Biochemist: The target is a gamma-glutamylcyclotransferase family protein from Hyphomicrobiales.

Target sequence: MRIFAFGTLKKGYALHDEGLSDAEFLGNYRTVQRFPMLIAGSWFAPMMLDAPGKGLRVKGELYNIAESKLPLLDALESVGSPGHFRKSIQVCRDDGSETGWAFAFLKSPDLAIPVHSGYLDEYTDGRFVPPWERQK

Starting nanobody: QLQLVESGGGLVQAGGSLRLSCTASGSAYILGWFRQGPGKEREFVAVIRTDDGIPYYVDSVKGRFTISRDNAKNTLYLQMNSLKSEDTAVYYCAAFGARGRYGTYWGKGTRVTVSS

The predicted pose of the binder on its target:
């Protein structure tokens, strides 16, 4: 089962070790379609919005995981809360080769308030506040 | 350092029920259960997010297992019903996202044996 990590699941980012540390890295990929990806919300999250055709082709990392691990990724990415989705999207290498389907974690545009960036093709922002560091 | 202590394992006949408990010494974002069967890798069973209580299960246990928390006792439960021989494993309590540290904390495990 293939996962496209464009945000906090990428190597060196907040959720990687919990989600993908035992996953097989398949390489660097990019979305086939354009997506709005930006830094948004009170916690400076990288959000790829469920509005294909806008924004840029988003860079990320492709991983292979056991199917039984998918619910853990859903938990880490808050799938089940309003506006948080796991969706299948097409990804390919930069030269267009190895086009295939992978799951990615998208958000409703309604969650992108406030906005802290323009549309991005790569997540490198350092401001994300993980859920376990948030005051409630 | 977060400590996790499991209990409630034992021998049970197929079709039976068992309840596992895990007492945590502190807080984490996600608490859950993994298991390791004979000759197998450790596999995901169930987790619960501690901020909203939403549970997540591997498909093979849906409808049979229920994860829950008692916040007052800082205790995580796994209610296992309709047990099958393939549920035989060492069950580990796990915590993800303890404050100030990335990574996973593990308990020592409790053995569950399902006899046919």
């Amino acid at each position: 089962m293939r996962i496209f990590a464009f945000g906090t699941l990428k190597k060196g980012y907040a959720l990687h070790d919990e989600g993908l540390s035992d996953a097989e890295f398949l390489g660097n990929y990019r979305t086939v379609q354009r997506f709005p990806m930006l830094i948004a919300g009170s916690w400076f999250a990288p959000m790829m919005l469920d509005a294909p055709g806008k924004g840029l082709r988003v860079k990320g990392e492709l991983y292979n995981i056991a199917e039984s691990k998918l619910p853990l990724l859903d938990a880490l990415e808050s799938v089940g809360s309003p506006g948080h989705f796991r969706k299948s999207i097409q990804v390919c290498r930069d030269d267009g080769s190895e086009t295939g389907w992978a799951f990615a974690f998208l958000k409703s545009p309604d969650l992108a308030i406030p906005v802290h960036s323009g549309y991005l093709d790569e997540y490198t922002d350092g401001r994300f506040v993980p859920p376990w560091e948030r005051q409630k | 350092q977060l400590q996790l202590v499991e209990s409630g394992g034992g021998l049970v006949q197929a079709g039976g029920s068992l309840r596992l408990s895990c007492t945590a010494s502190g807080s984490a974002y996600i608490l859950g259960w993994f298991r390791q069967g004979p000759g197998k890798e450790r596999e995901f069973v169930a987790v619960i997010r501690t901020d909203d209580g939403i549970p997540y299960y591997v498909d093979s246990v849906k409808g049979r297992f229920t994860i829950s928390r008692d916040n007052a006792k800082n205790t995580l439960y796994l209610q296992m019903n309709s047990l099958k021989s393939e549920d035989t494993a060492v069950y580990y309590c796990a915590a993800f996202g303890a404050r100030g540290r990335y990574g996973t904390y593990w308990g020592k495990g409790t053995r569950v044996t399902v006899s046919s």

Structural biologist: Every structure and effect here comes from computing and comparing predictions, not from measurement.

Biochemist: Numbering each chain sequentially, what do G97->R, R99->G and G103->H do in the binder's CDR3 loop?

Structural biologist: This candidate comes out behind in the prediction, so the starting design remains our reference. Binder R97 gains a salt bridge to target E18 and packing against target W132, while G99 gives up only glancing contacts. However, the backbone hydrogen bond from binder position 103 to target E18 disappears, which may outweigh the new charge pair.

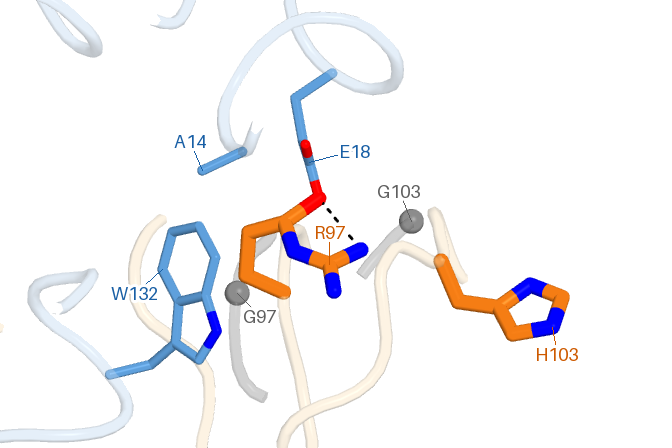
G97->R and G103->H near target A14, E18 and W132, with old side chains gray, new ones orange and target residues blue. In every panel, a dashed line is a polar contact in that particular model; the text counts only contacts that most of the models share.

Biochemist: What about Y56->N, at the edge of CDR2?

Structural biologist: It is predicted to diminish binding. The binder's tyrosine lies against target P71, D74 and A75 and hydrogen-bonds to the backbone of target V79. Asparagine keeps only the P71 contact, probably because it is too short to span that helical surface.

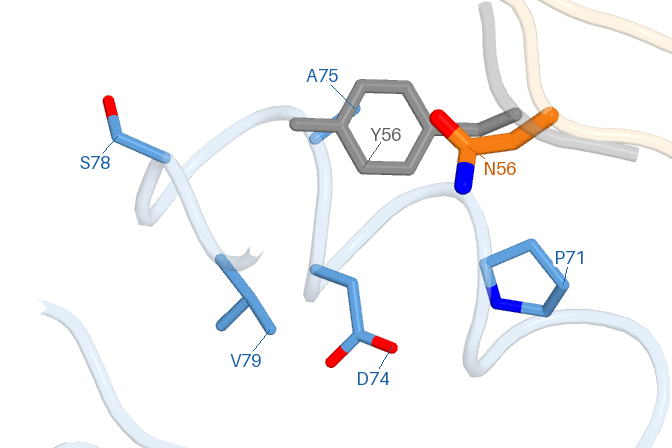
Y56->N beside target P71, D74, A75 and V79.

Biochemist: And Y56->F, together with V47->N in the framework and F96->Y in CDR3?

Structural biologist: The predicted effect is strongly negative. The binder cannot be placed reliably, so there are no new contacts to interpret. Previously, binder V47 grazed target L72 and A75, and binder F96 rested on target E18 and L72. Adding polar groups near that leucine could hurt, as could removing the hydroxyl of binder Y56.

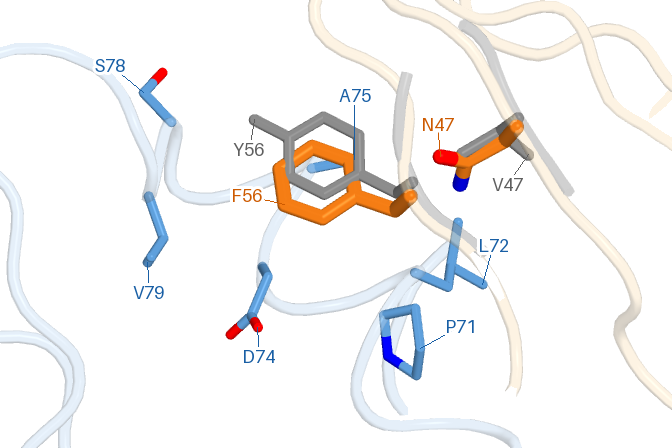
Y56->F and V47->N with target P71, L72, D74, A75 and V79.

Biochemist: How does I54->R in CDR2 fare alongside F96->L and R101->Y in CDR3?

Structural biologist: That candidate comes out ahead in the prediction and becomes the reference. Where isoleucine only skimmed a target loop, binder R54 packs against target G80 and hydrogen-bonds to its backbone. Binder L96 still meets target E18 and L72, and binder F34 and V47 now reach L72 too, perhaps because the smaller side chain lets the framework approach. Position 101 hardly engages target W132 before or after. The credit belongs to the set.

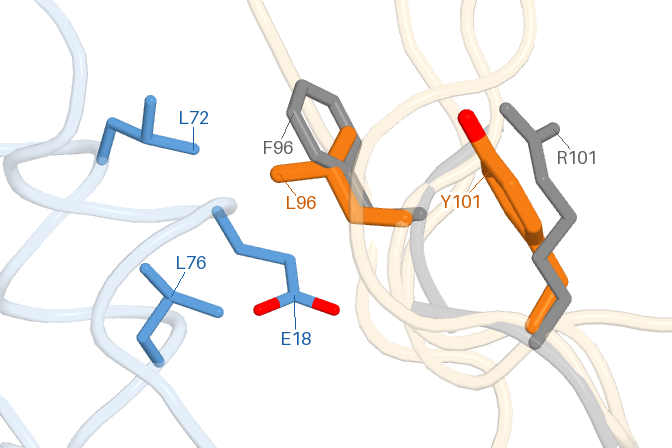
F96->L and R101->Y, shown with target E18, L72 and L76.

Biochemist: What happens with L96->G?

Structural biologist: Binding is predicted to diminish. Glycine loses the packing against target E18 and L72, and binder F34 also leaves L72. Binder R49 trades packing on target A75 for a hydrogen bond to its backbone. Position 96 seems to need some hydrophobic bulk to fill the space between the target's helices.

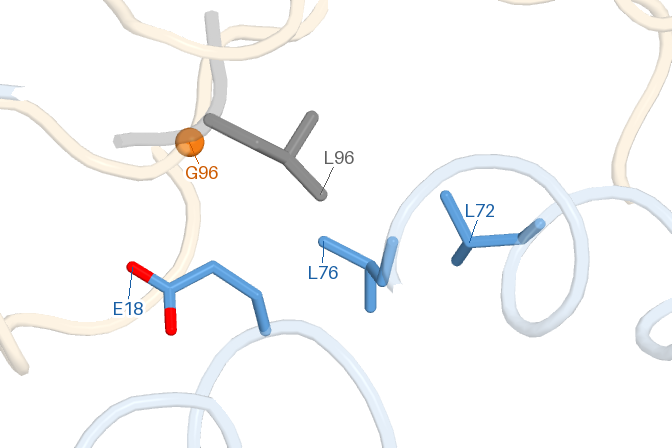
L96->G facing target E18, L72 and L76.

Biochemist: Further along CDR3, what does G103->Y do?

Structural biologist: Its predicted effect is negative. Binder G103 hydrogen-bonds to target E18 through its backbone, whereas tyrosine merely brushes that residue. A new hydrogen bond from binder Y29 to the backbone of target L76 does not compensate. Glycine may permit a close approach that a side chain obstructs.

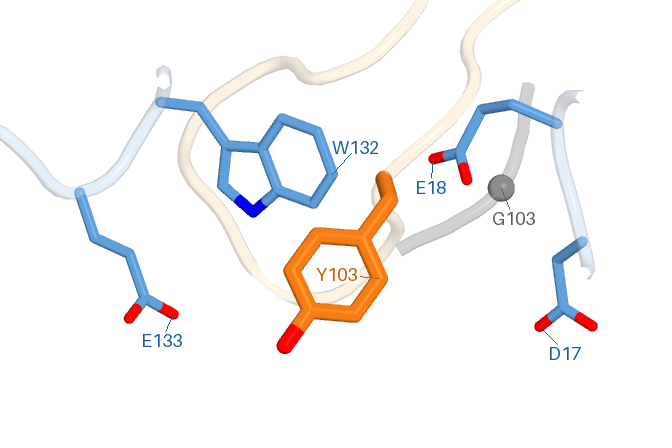
G103->Y near target D17, E18, W132 and E133.

Biochemist: And R49->K, in CDR2?

Structural biologist: This is predicted to boost binding, and K49 joins the reference. Arginine lay against target A75 and S78 and hydrogen-bonded to S78. Lysine retains that bond and the A75 packing, and adds a hydrogen bond to the A75 backbone. With the charge unchanged, the likely advantage is how its compact amino group fits the end of the target helix.

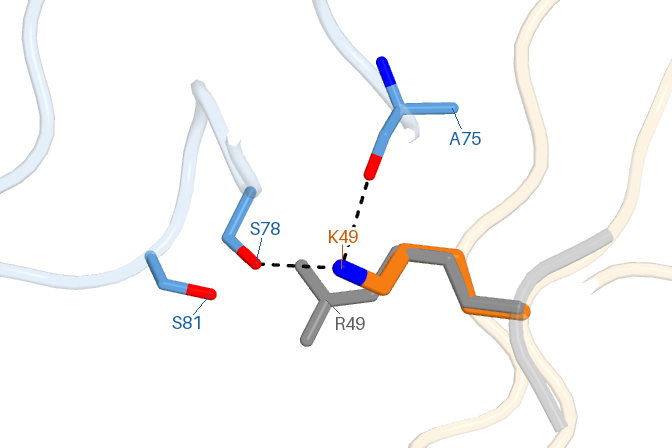
R49->K beside target A75, S78 and S81.

Biochemist: Suppose Y29->E in CDR1 comes with K49->Q and A98->L.

Structural biologist: The candidate comes out far behind in the prediction. Binder E29 still touches target P131 but loses the tyrosine's contacts with target W132 and S78; a carboxylate probably suits that largely nonpolar patch poorly. Binder Q49 keeps only the hydrogen bond to target A75, and position 98 stays peripheral. Target E18 also loses its packing with binder L96 and its bond to binder G103.

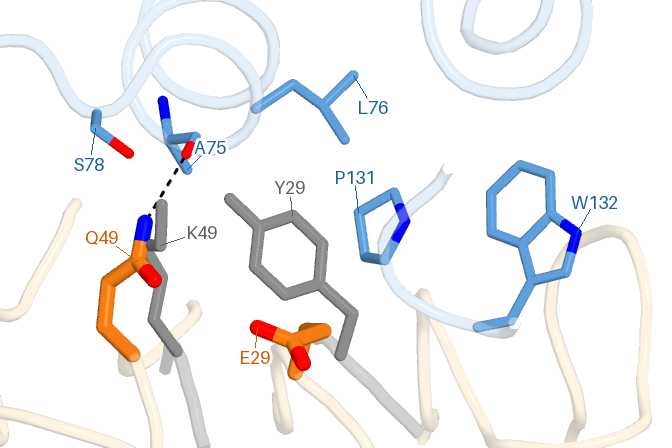
Y29->E and K49->Q with target A75, S78, P131 and W132.

Biochemist: What about G103->M?

Structural biologist: It is predicted to diminish binding. Like histidine and tyrosine, methionine forfeits the backbone hydrogen bond to target E18. That even a flexible side chain does so suggests there is little room here, or that the loop needs glycine's backbone freedom.

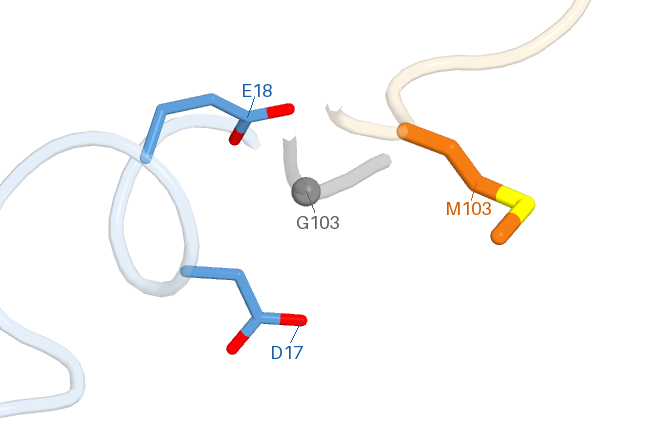
G103->M next to target D17 and E18.

Biochemist: How do I30->E, K49->I and R54->M fare across CDR1 and CDR2?

Structural biologist: Their predicted effect is strongly negative, and no dependable bound arrangement emerges. In the reference, binder I30 covers target A75 and L76, binder K49 hydrogen-bonds to target A75 and S78, and binder R54 rests on target G80. Burying a charge while removing hydrogen-bond donors is a plausible cause, but the substitutions cannot be separated.

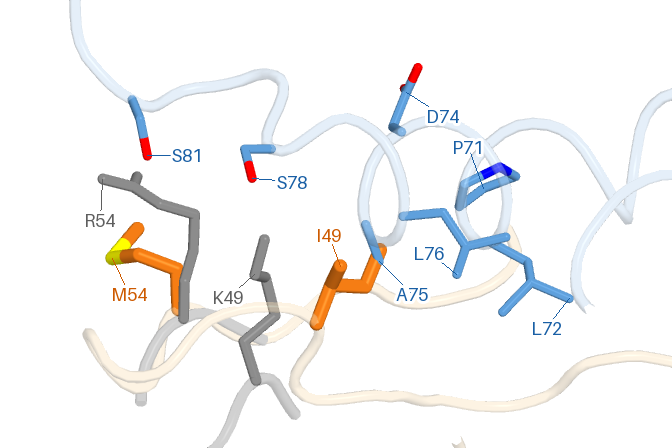
K49->I and R54->M, laid onto the earlier design's pose, with target A75, L76, S78 and S81.

Biochemist: What does Y29->W do?

Structural biologist: Tryptophan comes out ahead in the prediction and is carried forward. It gives up the tyrosine's hydrogen bond to target S78, but keeps target P131 and W132 and extends to target L15 and L76. Although binder I30 loses its contact with L76, the broader ring appears to cover this hydrophobic patch better.

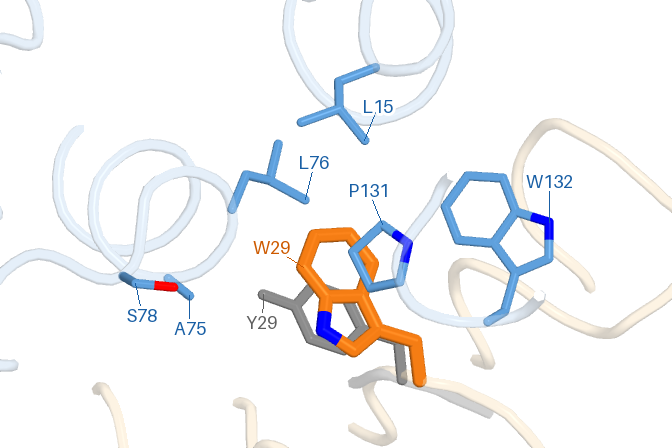
Y29->W among target L15, L76, S78, P131 and W132.

Biochemist: And R54->G?

Structural biologist: The predicted effect is negative. The binder's arginine leans on target G80, while glycine makes no lasting contact. Losing that reach probably matters, and glycine might also loosen CDR2.

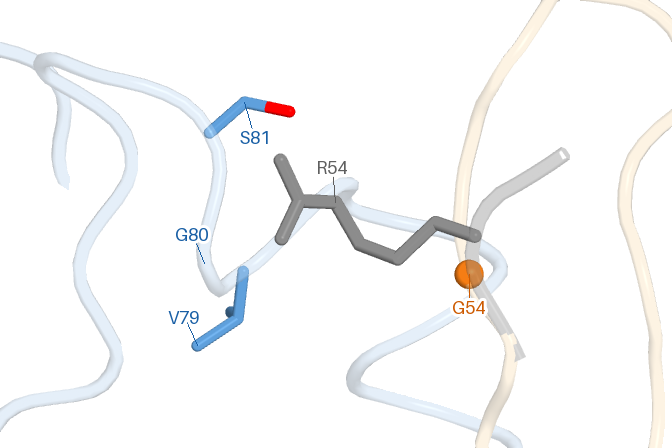
R54->G opposite target V79, G80 and S81.

Biochemist: Back in CDR3, what about G97->F, R99->K and T104->E?

Structural biologist: Together they are predicted to diminish binding. Binder F97 nestles against target L15, E18, L76 and W132, where glycine made little contact, and binder R54 gains a hydrogen bond to target S81. But binder E104 brings negative charge close to target E18, and binder K99 has no steady partner. Binder F34 and L96 also separate from target L72 and E18, respectively. Repulsion, crowding or both could be responsible.

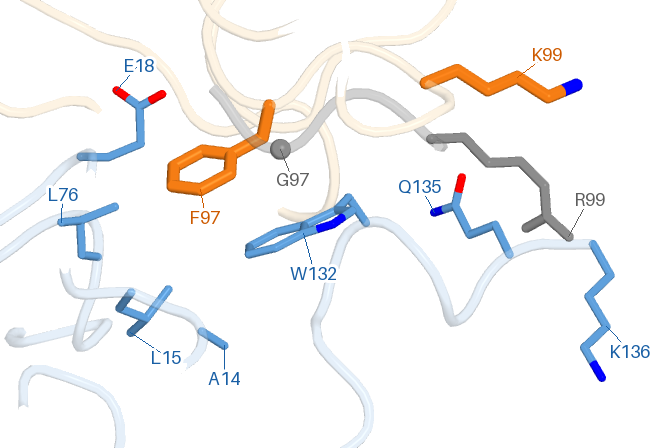
G97->F and R99->K with target L15, E18, L76 and W132.

Biochemist: And G97->R and R99->G, this time with T104->I?

Structural biologist: This candidate also comes out behind in the prediction. Binder R97 again forms a salt bridge with target E18, while positions 99 and 104 lose their faint contacts and binder F34 leaves target L72. Binder G103 is untouched here, so its replacement may not be the whole explanation for the first candidate.

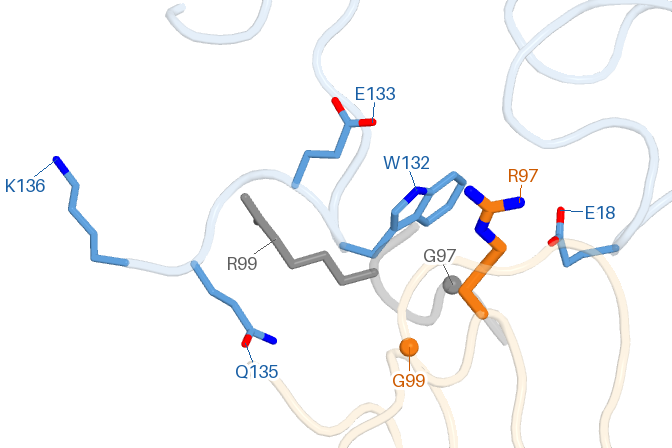
G97->R and R99->G near target E18, W132, E133 and Q135.

Biochemist: What comes of P55->T in CDR2, with A98->I and Y102->T in CDR3?

Structural biologist: The predicted effect is positive, and all three enter the reference. Binder position 102 switches from target W132 to target D17. Binder T55 makes no steady contact and I98 only grazes target W132, much like their predecessors. Elsewhere, binder R54 gains packing and a hydrogen bond with target S81, and binder R99 settles against target E133. The benefit may therefore be partly indirect, through loop positioning.

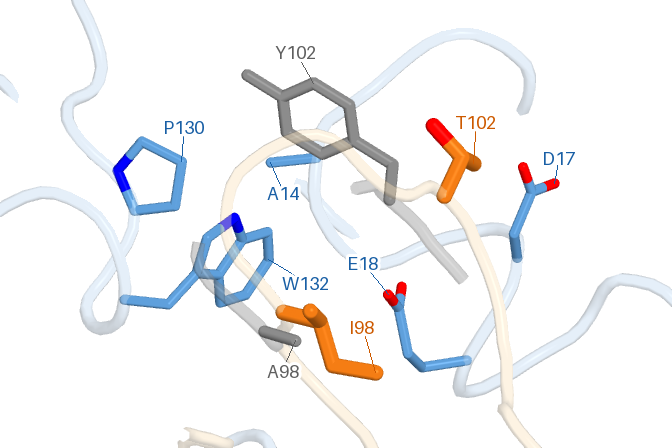
Y102->T and A98->I with target A14, D17, E18 and W132.

Biochemist: How about K49->T, Y56->W and G97->L?

Structural biologist: They are predicted to diminish binding sharply. Binder T49 loses the lysine's hydrogen bonds to target A75 and S78. Binder W56 preserves most of the tyrosine's contacts but misses target P71. Binder L97 reaches target L15, E18, L76 and W132 just as binder W29 loses L15 and L76, suggesting that they compete for the same patch.

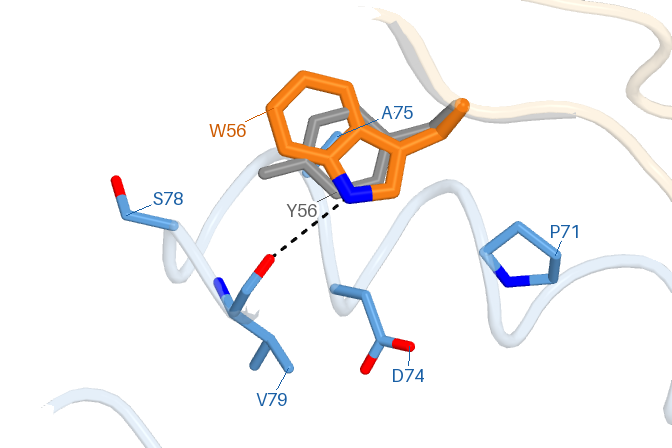
Y56->W beside target P71, D74, A75 and V79.

Biochemist: What does L96->I do?

Structural biologist: It comes out about level in the prediction, so the reference keeps leucine. Both isomers pack against target E18, and the difference in branching seems to matter little.

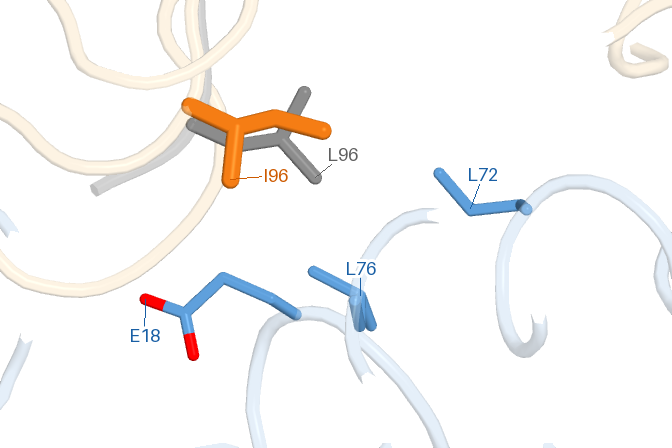
L96->I facing target E18, L72 and L76.

Biochemist: And R54->N?

Structural biologist: The predicted effect is roughly neutral, and arginine stays. Asparagine loses the hydrogen bonds to target G80 and S81 and only brushes S81. The contacts do not explain why this is tolerated when glycine is not.

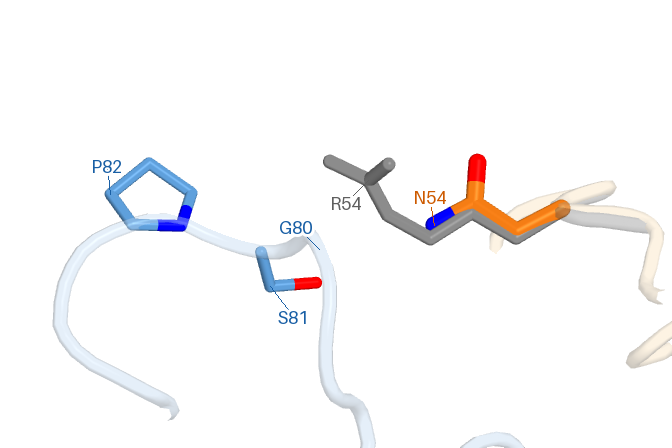
R54->N near target G80, S81 and P82.

Biochemist: Which design is best overall?

Structural biologist: The one carrying Y29->W, R49->K, I54->R, P55->T, F96->L, A98->I, R101->Y and Y102->T. It comes out far ahead of the start in the prediction, with a confidently modelled interface.

Final sequence: QLQLVESGGGLVQAGGSLRLSCTASGSAWILGWFRQGPGKEREFVAVIKTDDGRTYYVDSVKGRFTISRDNAKNTLYLQMNSLKSEDTAVYYCAALGIRGYTGTYWGKGTRVTVSS

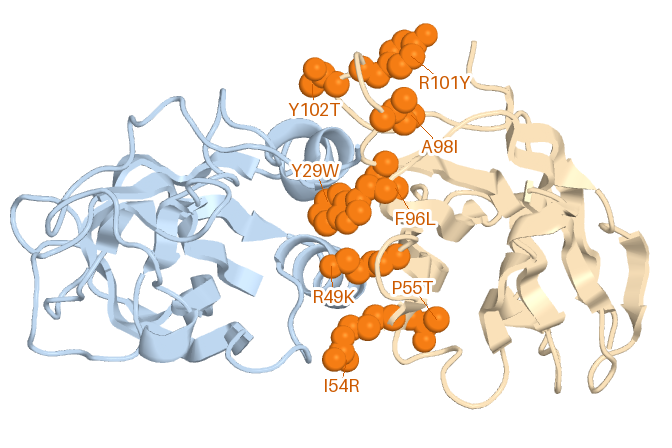
The whole final complex, with the target pale blue, the binder pale orange and side chains that differ from the start as orange spheres.

Biochemist: So what does this target want from a binder?

Structural biologist: The predictions favor hydrophobic coverage edged with well-placed hydrogen bonds. The clearest gains are tryptophan at binder position 29, covering target L15, L76, P131 and W132, and lysine at 49, bonding to target A75 and S78. Binder I30, F34, F44 and Y56 line the target helix from P71 to A75, with tyrosine preferred to asparagine at 56. Near target E18, the predictions favor leucine or isoleucine at binder position 96 and glycine at 103. At the rim, binder position 54 accepts arginine or asparagine, and binder R99 forms a salt bridge with target E133, though its contribution is never isolated.

They disfavor glycine at binder positions 54 and 96, and bulky side chains at 103. Less certainly, since these changes only come in combinations, they argue against enlarging binder G97, replacing binder K49 with an uncharged residue, or placing acidic side chains at binder positions 29, 30 and 104.